A binder for this site has to satisfy two kinds of chemistry at once. The target is a bacterial CinA C-terminal domain-containing protein, and the sequence below may be only one domain of it. Greasy side chains (Leu2, Leu9, Trp144, Phe151, Phe158, Leu159) invite hydrophobic packing. Among them sit charged ones (Lys5, Asp12, Glu134, Arg152), several histidines, and strand backbone that can accept or offer hydrogen bonds. How should a small helical protein divide its surface between grease, charge and polar groups?

Everything here is computed: the structures are models, and each verdict on binding is a prediction, not a laboratory measurement.

Target sequence: MLTEKLQKLVEDLSVKLKARGWKLVTAESCTGGGLGFWLTSIPGSSEWFDRGYITYSNNAKIEMLGISFHLLERYGAVSEQVVVEMAENALAQSSVHASIAITGIAGPDGGTSEKPVGYTWIAVAGSGLKTHSECHVFPGDRAWIREQAIFRAIHQLFLMI

Starting binder, 78 residues: SAEELVEAIDGAEDDPDLTDEQLEALLENARENPQGAINLLAIYYGSEELNPDDFDYEDPAVLAAIERLIAELERRLQ

This is the structural model for those sequences.
């Protein structure tokens, strides 16, 4: 559904990253590797894509990215505090120039009235940039929610650089 | 700016891959989450320069433009 739009956006982002000599790291939860899949969907992505962390469980977030146990306990995995740490710690640990992090509730289960299905936090960090965070409630089913989150996350980095 | 939103609305072409059900869901989401309206334009209507994060969602001009977007796209569903 978003296949052609995502591919075009990734191509456009790649031009900006190459022009800066920048490399990118990702930290994913609900998207399960889809962000990394789309970022690497075009030839030559190894010039600017470094690595992706798939921190699907809370233990993975702690072990792979050093996410604060107290933030996870207090705010939950789908929160501004956690997604910002995901982006910043992925960036620091990889010694690259930009990071994108996504955590959210793709459903069909797992939503609450305060954090409904589709509730997603995105963070973008980078060299010389103030870390950006944002929240969305994406509509639709699990696949569509994940696609929208991936598109928006890539789009935000594209607009910031 | 609210003016940029209005221009994007007037120039938007229907996405051939977007079903009526999907558009209805996006519009319902935009009513509850105003940044979703900008995201809808950016993803599905070719307004890739618009950043949902750049808008003040308490600004009456922005909210009025979002209401206009919703009304226009609802009209296209009919």
């Amino acid at each position: 559904m978003l296949t052609e739009k995502l591919q075009k956006l990734v191509e456009d982002l790649s031009v900006k990253l190459k022009a800066r000599g920048w490399k990118l790291v990702t930290a994913e939860s609900c998207t399960g590797g889809g962000l990394g899949f789309w970022l690497t969907s075009i030839p030559g992505s190894s010039e600017w894509f470094d690595r992706g962390y798939i921190t699907y469980s809370n233990n993975a977030k702690i072990e792979m990215l050093g996410i604060s146990f107290h933030l996870l306990e207090r705010y939950g995995a789908v929160s501004e505090q956690v997604v910002v740490e995901m982006a910043e710690n992925a960036l620091a640990q990889s010694s690259v120039h930009a990071s994108i992090a996504i955590t959210g509730i793709a459903g069909p289960d797992g939503g609450t009235s305060e954090k409904p299905v589709g509730y997603t936090w995105i963070a973008v960090a980078g060299s010389g940039l103030k870390t950006h965070s944002e929240c969305h409630v994406f509509p639709g089913d699990r696949a569509w929610i994940r696609e929208q989150a991936i598109f928006r996350a890539i789009h935000q980095l594209f607009l910031m650089i | 700016s609210a003016e940029e939103l209005v221009e994007a609305i007037d120039g938007a072409e229907d996405d051939p891959d977007l079903t009526d059900e999907q558009l209805e869901a996006l519009l319902e989401n935009a009513r509850e989450n105003p940044q979703g309206a900008i995201n809808l334009l950016a993803i599905y209507y070719g307004s890739e320069e618009l950043n949902p994060d750049d808008f003040d969602y308490e600004d009456p001009a922005v909210l009025a433009a979002i209401e206009r977007l919703i009304a226009e796209l609802e009209r296209r569903l009919q």

Each variant below is compared with the baseline, the best design so far.

## Variant 1: Asn51Asp

Problem: Asn51 lies in a binder loop. What does Asn51Asp do to predicted affinity for the target?

Solution: It leaves it about unchanged, so the baseline stays. Asn51 hydrogen-bonds to target Arg152 and Gln156 and packs against target Leu159. Asp51 keeps the Leu159 contact and forms a salt bridge with Arg152, but loses Gln156. Perhaps the new charge pairing roughly pays for the lost hydrogen bond.

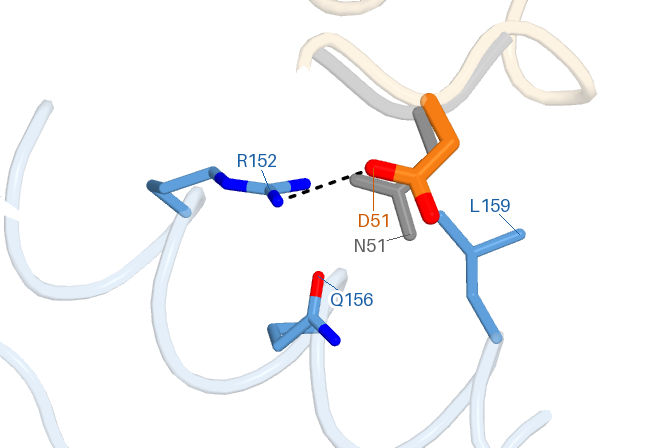
Asn51Asp with target Arg152, Gln156 and Leu159; the old side chain is gray, the new one orange and the target blue. Dashes in these pictures mark polar contacts in a single prediction; the description keeps to bonds found in a majority of the models.

## Variant 2: Asp15Met + Asp53Ala

Problem: Both residues sit in binder loops. Is the variant predicted to bind better or worse than the baseline?

Solution: Neither; predicted binding looks about equal, and the baseline is kept. Asp15 makes a salt bridge with target Lys5, while Met15 finds no lasting partner, as expected of an uncharged side chain. Asp53 rests against target His132, and the smaller Ala53 only grazes His132, Glu134 and Arg152. Together, these losses seem to cost little.

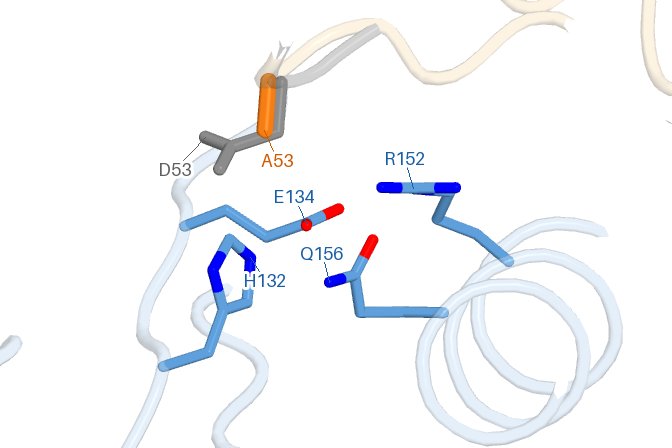
Asp53Ala near target His132, Glu134, Arg152 and Gln156.

## Variant 3: Asp53His

Problem: The same loop position now receives a ring. Is complex formation predicted to be favoured or disfavoured by Asp53His?

Solution: Neither; it is predicted to be unaffected, and the baseline stands. His53 still packs against target His132 and adds both packing and a hydrogen bond with target Glu134. Elsewhere, binder Asn33 loses its packing on target Val137, which may offset the gain.

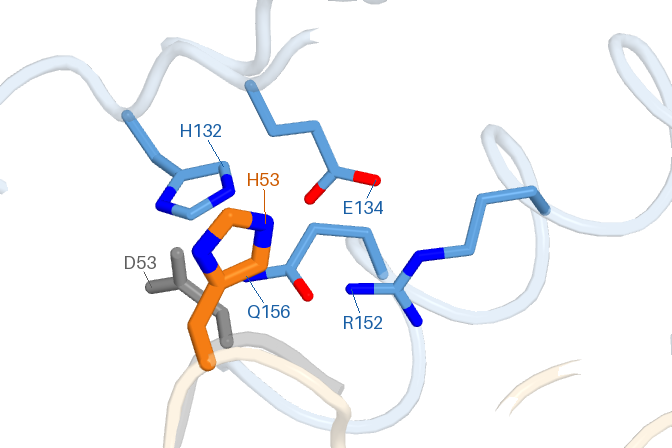
Asp53His near target His132, Glu134, Arg152 and Gln156.

## Variant 4: Ile43Ala + Leu50Gly

Problem: Ile43 is on the binder's third helix and Leu50 is in the loop after it. Both side chains are cut back. Which way is binding predicted to move?

Solution: Sharply downward, so the baseline stays. Ile43 packs on target Leu2 and Phe151; Leu50 makes only light contact with target His155 and Leu159. With both trimmed, the model no longer settles on a trustworthy arrangement, so there are no new contacts to read. Lost hydrophobic bulk is a plausible cause, but the pair cannot be split here.

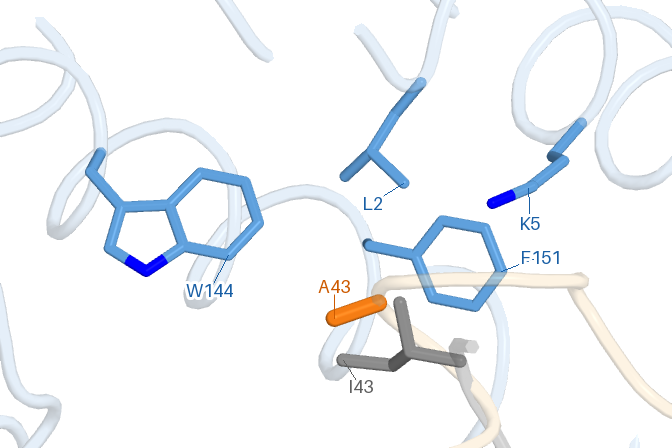
Ile43Ala with target Leu2, Lys5, Trp144 and Phe151.

## Variant 5: Gln22Met + Leu50Ile

Problem: Gln22 sits on the binder's second helix, Leu50 in the loop. Does this pair reduce predicted affinity for the target?

Solution: Yes, by a large margin, and the baseline is unchanged. Gln22 packs on target Trp144, and Leu50 lightly meets His155 and Leu159. The variant gives no reliable docked model, so its contacts cannot explain the drop or say which mutation matters more.

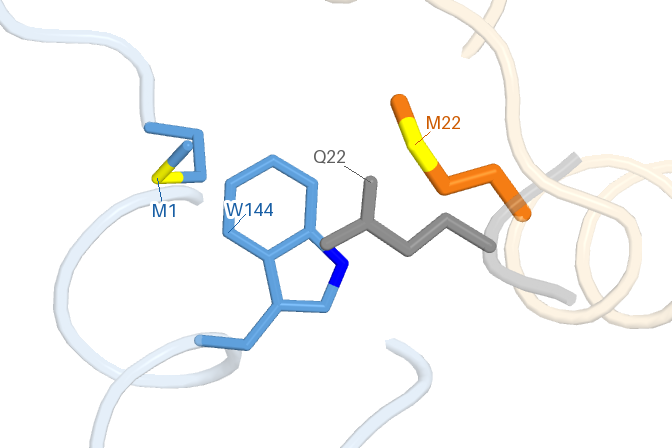
Gln22Met with target Met1 and Trp144.

## Variant 6: Leu26Ile + Asn51Leu

Problem: Leu26 is on the second helix and Asn51 is in the loop. What verdict does the prediction give this pair?

Solution: Strongly unfavourable, so the baseline remains. Leu26 packs on target Pro139 and Trp144, and Asn51 hydrogen-bonds to Arg152 and Gln156. No dependable pose emerges for the variant. One likely contributor is Leu51, whose side chain cannot hydrogen-bond to those polar partners, though Ile26 may share the blame.

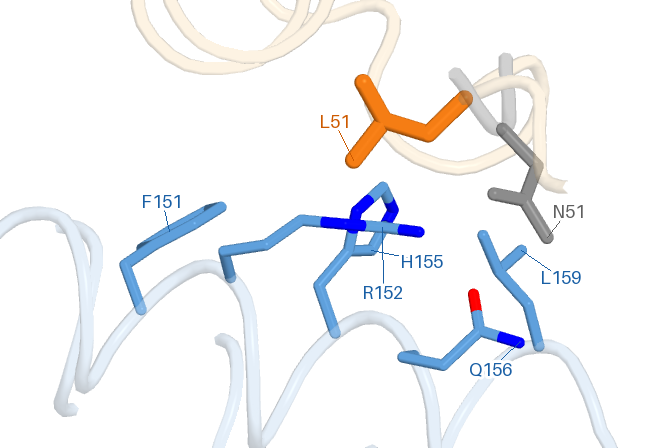
Asn51Leu, with the variant laid onto the earlier design's pose, near target Phe151, Arg152, His155, Gln156 and Leu159.

## Variant 7: Asn29Arg + Asp53Asn

Problem: Asn29 is on the second helix and Asp53 in a loop. What does the pair do to predicted affinity?

Solution: It lowers it greatly, and the baseline holds. Asn29 hydrogen-bonds to the backbone of target Val137 and packs on Pro139; Asp53 touches His132. The variant's placement is too uncertain to interpret. Position 53 tolerated His alone and Ala alongside Asp15Met, so suspicion leans towards the long, charged Arg29, but no variant isolates it.

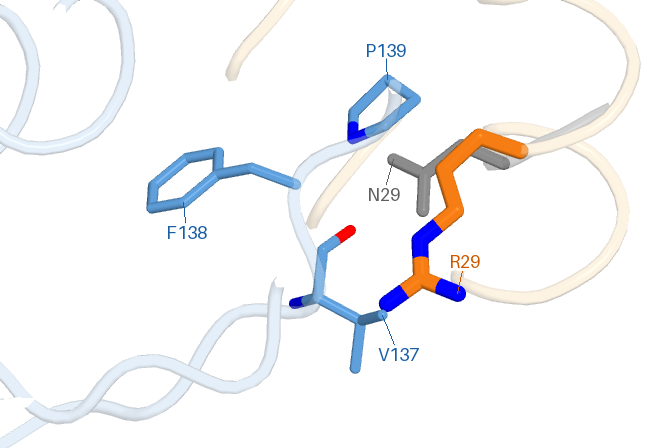
Asn29Arg, with the variant laid onto the earlier design's pose, near target Val137, Phe138 and Pro139.

## Variant 8: Leu50Ile + Asn51Asp

Problem: Two neighbouring loop residues change together. Is the result predicted to be better or worse than the baseline?

Solution: Worse, so the baseline stays. Ile50 keeps a light touch on target His155 but loses Leu159. Asp51 still packs on Leu159, yet this time forms no salt bridge with Arg152, and Asn33 lets go of Val137. Asn51Asp alone was neutral on this same baseline, which points to Ile50. Since Leu and Ile are equally greasy, side-chain shape may be what matters.

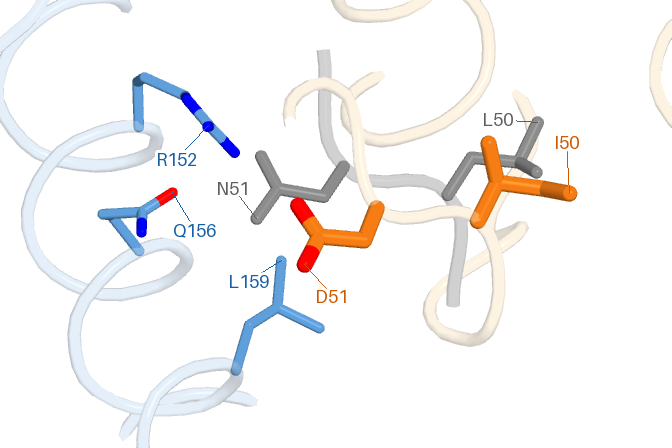
Asn51Asp and Leu50Ile with target Arg152, Gln156 and Leu159.

## Variant 9: Gln22Trp + Gln35Phe

Problem: Two glutamines, on the second and third helices, become large aromatics. Is complex formation predicted to be favoured or disfavoured?

Solution: Heavily disfavoured; the baseline is retained. Gln22 packs on target Trp144, while Gln35 hydrogen-bonds to the backbone of target Cys135. The model finds no convincing pose for the variant. Phe cannot make Gln35's hydrogen bond, which may contribute, but Trp22 changes at the same time.

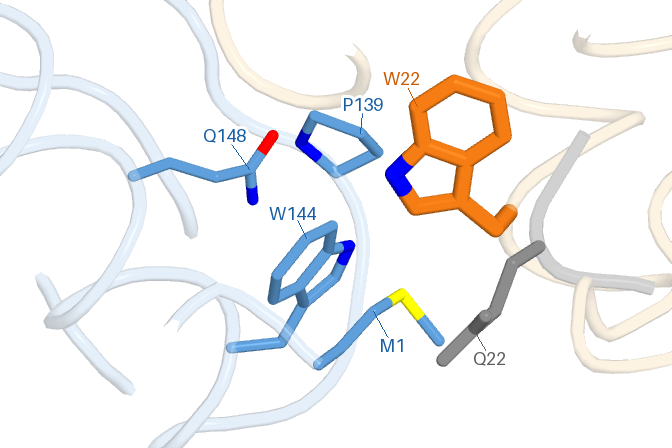
Gln22Trp with target Met1, Pro139, Trp144 and Gln148.

## Variant 10: Ala42Val

Problem: Ala42 is a small residue on the third helix. Which way does Ala42Val move predicted binding?

Solution: Upward, and this variant becomes the new baseline. Ala42 only brushes target Phe151 and His155, whereas Val42 packs firmly on His155. Nearby Ile43 gains packing on target Gln148, though Asn33 loses Val137. The likely reason is simple: a slightly larger hydrophobic side chain makes more contact.

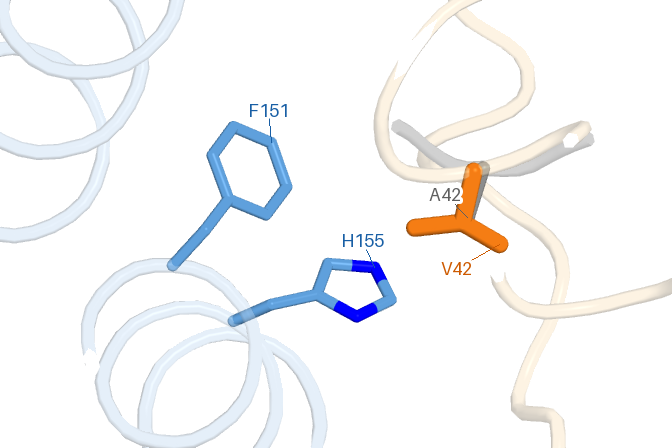
Ala42Val with target Phe151 and His155.

## Variant 11: Leu26Arg + Glu48Asp

Problem: Leu26 is on the second helix and Glu48 in a loop. Does this pair reduce predicted affinity?

Solution: Yes, severely, so the Val42 baseline stays. In that baseline, Glu48 sits near target Asp12, a like charge, and its backbone hydrogen-bonds to His155. Asp48 instead forms a salt bridge with target Lys5, and Arg26 forms one with Glu147. But the binder shifts: Gln22 and Ala25 leave Trp144, and Asn29 loses its hydrogen bond to Val137. The new charge pairs apparently do not make up for this.

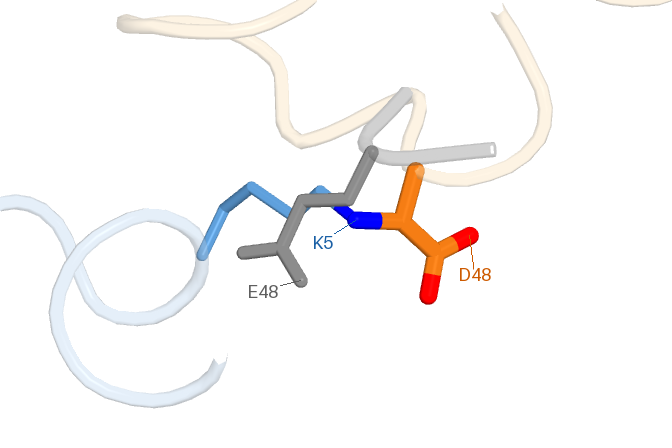
Glu48Asp near target Lys5, with the old binder laid onto the new pose.

## Variant 12: Leu50Asn + Asp53Glu

Problem: Both mutations fall in the loop region. What verdict does the prediction give?

Solution: Strongly unfavourable; the baseline is kept. Asn50 still only skims target His155. Glu53 gains a salt bridge with Arg152 but remains near the like-charged Glu134. Farther away, Leu26 loses Pro139 and Trp144, and Asn29 loses its hydrogen bond to Val137. The contacts do not show which mutation sets this off.

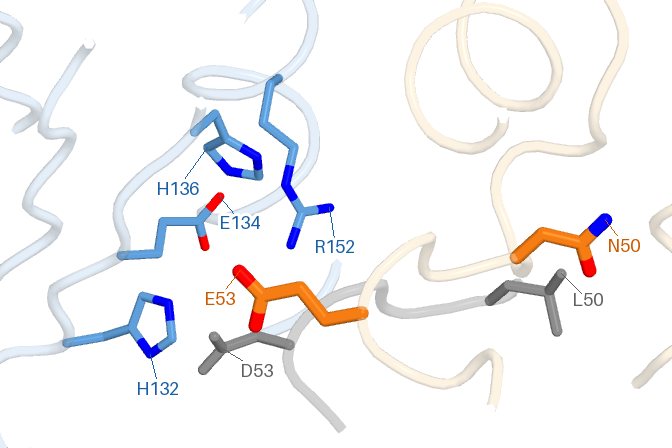
Asp53Glu and Leu50Asn with target His132, Glu134, His136 and Arg152.

## Variant 13: Glu48Ile + Asn51Asp

Problem: A charged loop residue turns greasy while a neutral one turns acidic. What does the pair do to predicted affinity?

Solution: It raises it, and the variant becomes the baseline. Ile48 no longer places a negative charge near target Asp12; it packs on His155 and Phe158 and keeps its backbone hydrogen bond to His155. Asp51 pairs with Arg152, though it also lies near Glu134. Asn51Asp alone was neutral on the starting design, so Ile48 looks like the larger contributor, without proof on this baseline.

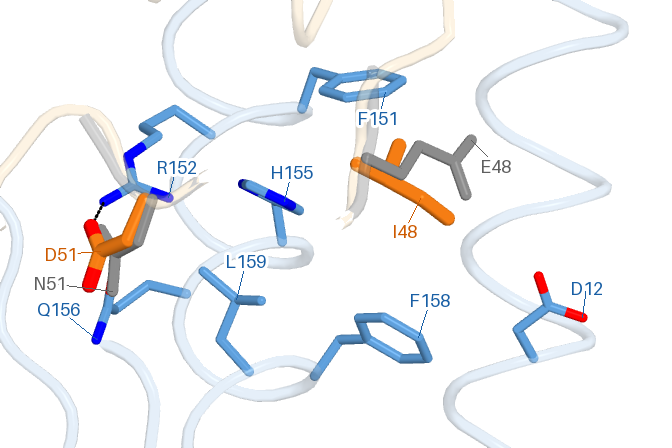
Glu48Ile and Asn51Asp with target Asp12, Phe151, Arg152, His155, Gln156, Phe158 and Leu159.

## Variant 14: Tyr45Ser

Problem: Tyr45 sits on the third helix. Is Tyr45Ser predicted to bind better or worse than the baseline?

Solution: Much worse, so the baseline stays. Tyr45 has no lasting target contact, and Ser45 merely grazes Lys5. Around it, Leu26 loses Pro139 and Trp144, and Gln35 loses His136, while Asp15, Leu40 and Ile48 gain contacts. This mixed picture does not account for so large a fall.

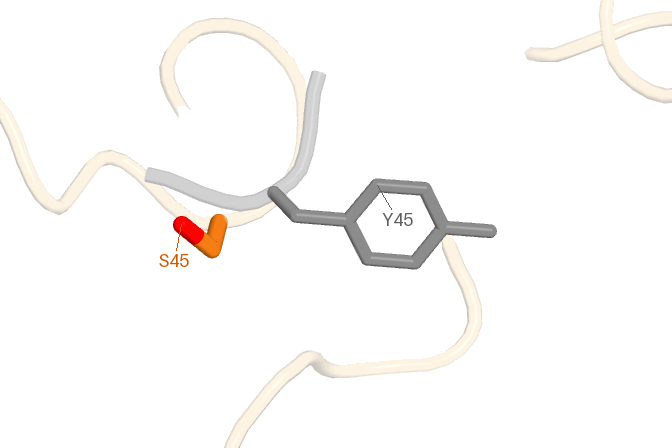
Tyr45Ser, with no target residue close enough to be drawn.

## Variant 15: Leu50Gly

Problem: Leu50 now changes on its own. Is complex formation predicted to be favoured or disfavoured by Leu50Gly?

Solution: Strongly disfavoured, and the baseline remains. The backbone of Leu50 hydrogen-bonds to target His155; Gly50 has no steady target contact, and the whole pose moves. Glycine is the most flexible residue, so the loop may no longer be held in place.

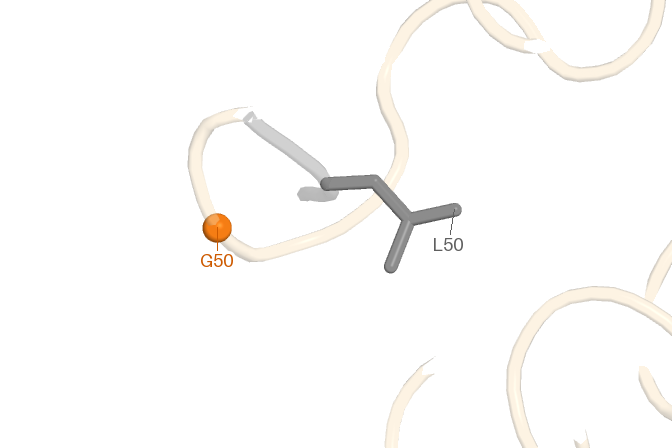
Leu50Gly, with the old binder laid onto the new pose and no target residue close enough to be drawn.

## Variant 16: Ala25Asp + Tyr45Ser

Problem: Ala25, on the second helix, changes together with Tyr45. Which way does predicted binding go?

Solution: Upward, and the variant is carried forward. Ala25 packs on target Trp144, while Asp25 only brushes it. Gln22 and Leu26 also withdraw, but Leu40 moves onto Pro139 and Trp144, and Asn33 hydrogen-bonds to the backbone of Val137. Tyr45Ser alone was harmful on this baseline, so Asp25 makes the difference when Ser45 is present. Its effect alone is untested, and its own contacts do not explain the gain.

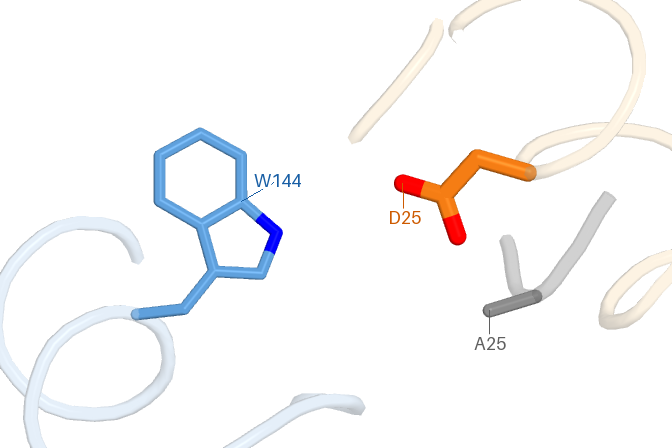
Ala25Asp with target Trp144.

## The best design

The last variant is the best overall, predicted to bind far better than the starting design. It carries Ala25Asp, Ala42Val, Tyr45Ser, Glu48Ile and Asn51Asp.

Final binder: SAEELVEAIDGAEDDPDLTDEQLEDLLENARENPQGAINLLVIYSGSIELDPDDFDYEDPAVLAAIERLIAELERRLQ

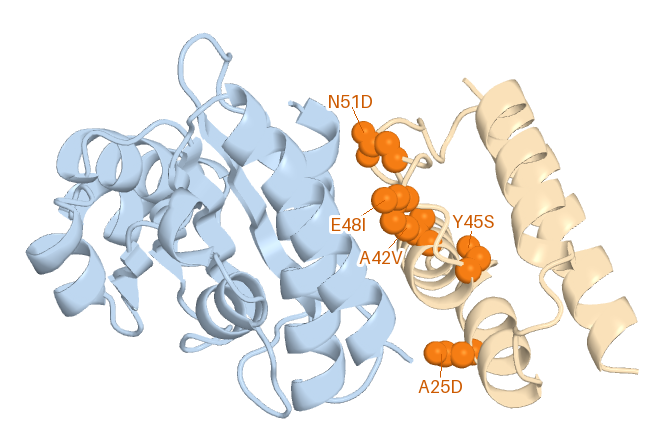
The whole final complex, with the target pale blue, the binder pale orange and the side chains that differ from the start shown as orange spheres.

## What this target wants from a binder

The predictions favor a greasy face on the third helix. Leu40, Val42 and Ile43 cover target Pro139, Trp144, Gln148 and Phe151, and Ala42Val is the one clean gain from a single mutation. Position 48 also appears to want a hydrophobic side chain: Ile48 meets Leu9 and Phe158 in the final model, though it arrived together with Asp51.

Position 50 is best left as Leu. Gly alone is predicted to be very harmful, Ile looks harmful beside Asp51, and the pair containing Asn also fails. Position 51 suits a side chain that can engage Arg152: Asn and Asp are about equal on the starting design, while the one pair containing Leu does badly.

Polar side chains belong beside the target's strands, where Asn33 and Asn39 hydrogen-bond to the Val137 backbone and to His136. Changes at Asn29 and Gln35 appear only in failed pairs, so keeping both is the cautious choice. Position 53 is forgiving, since His is neutral and so is Ala alongside Asp15Met.

Avoid trading established packing for new salt bridges, as the Leu26Arg pair warns. And treat positions 25 and 45 as linked: Ser45 is predicted to hurt alone but to work with Asp25, for reasons the contacts leave open.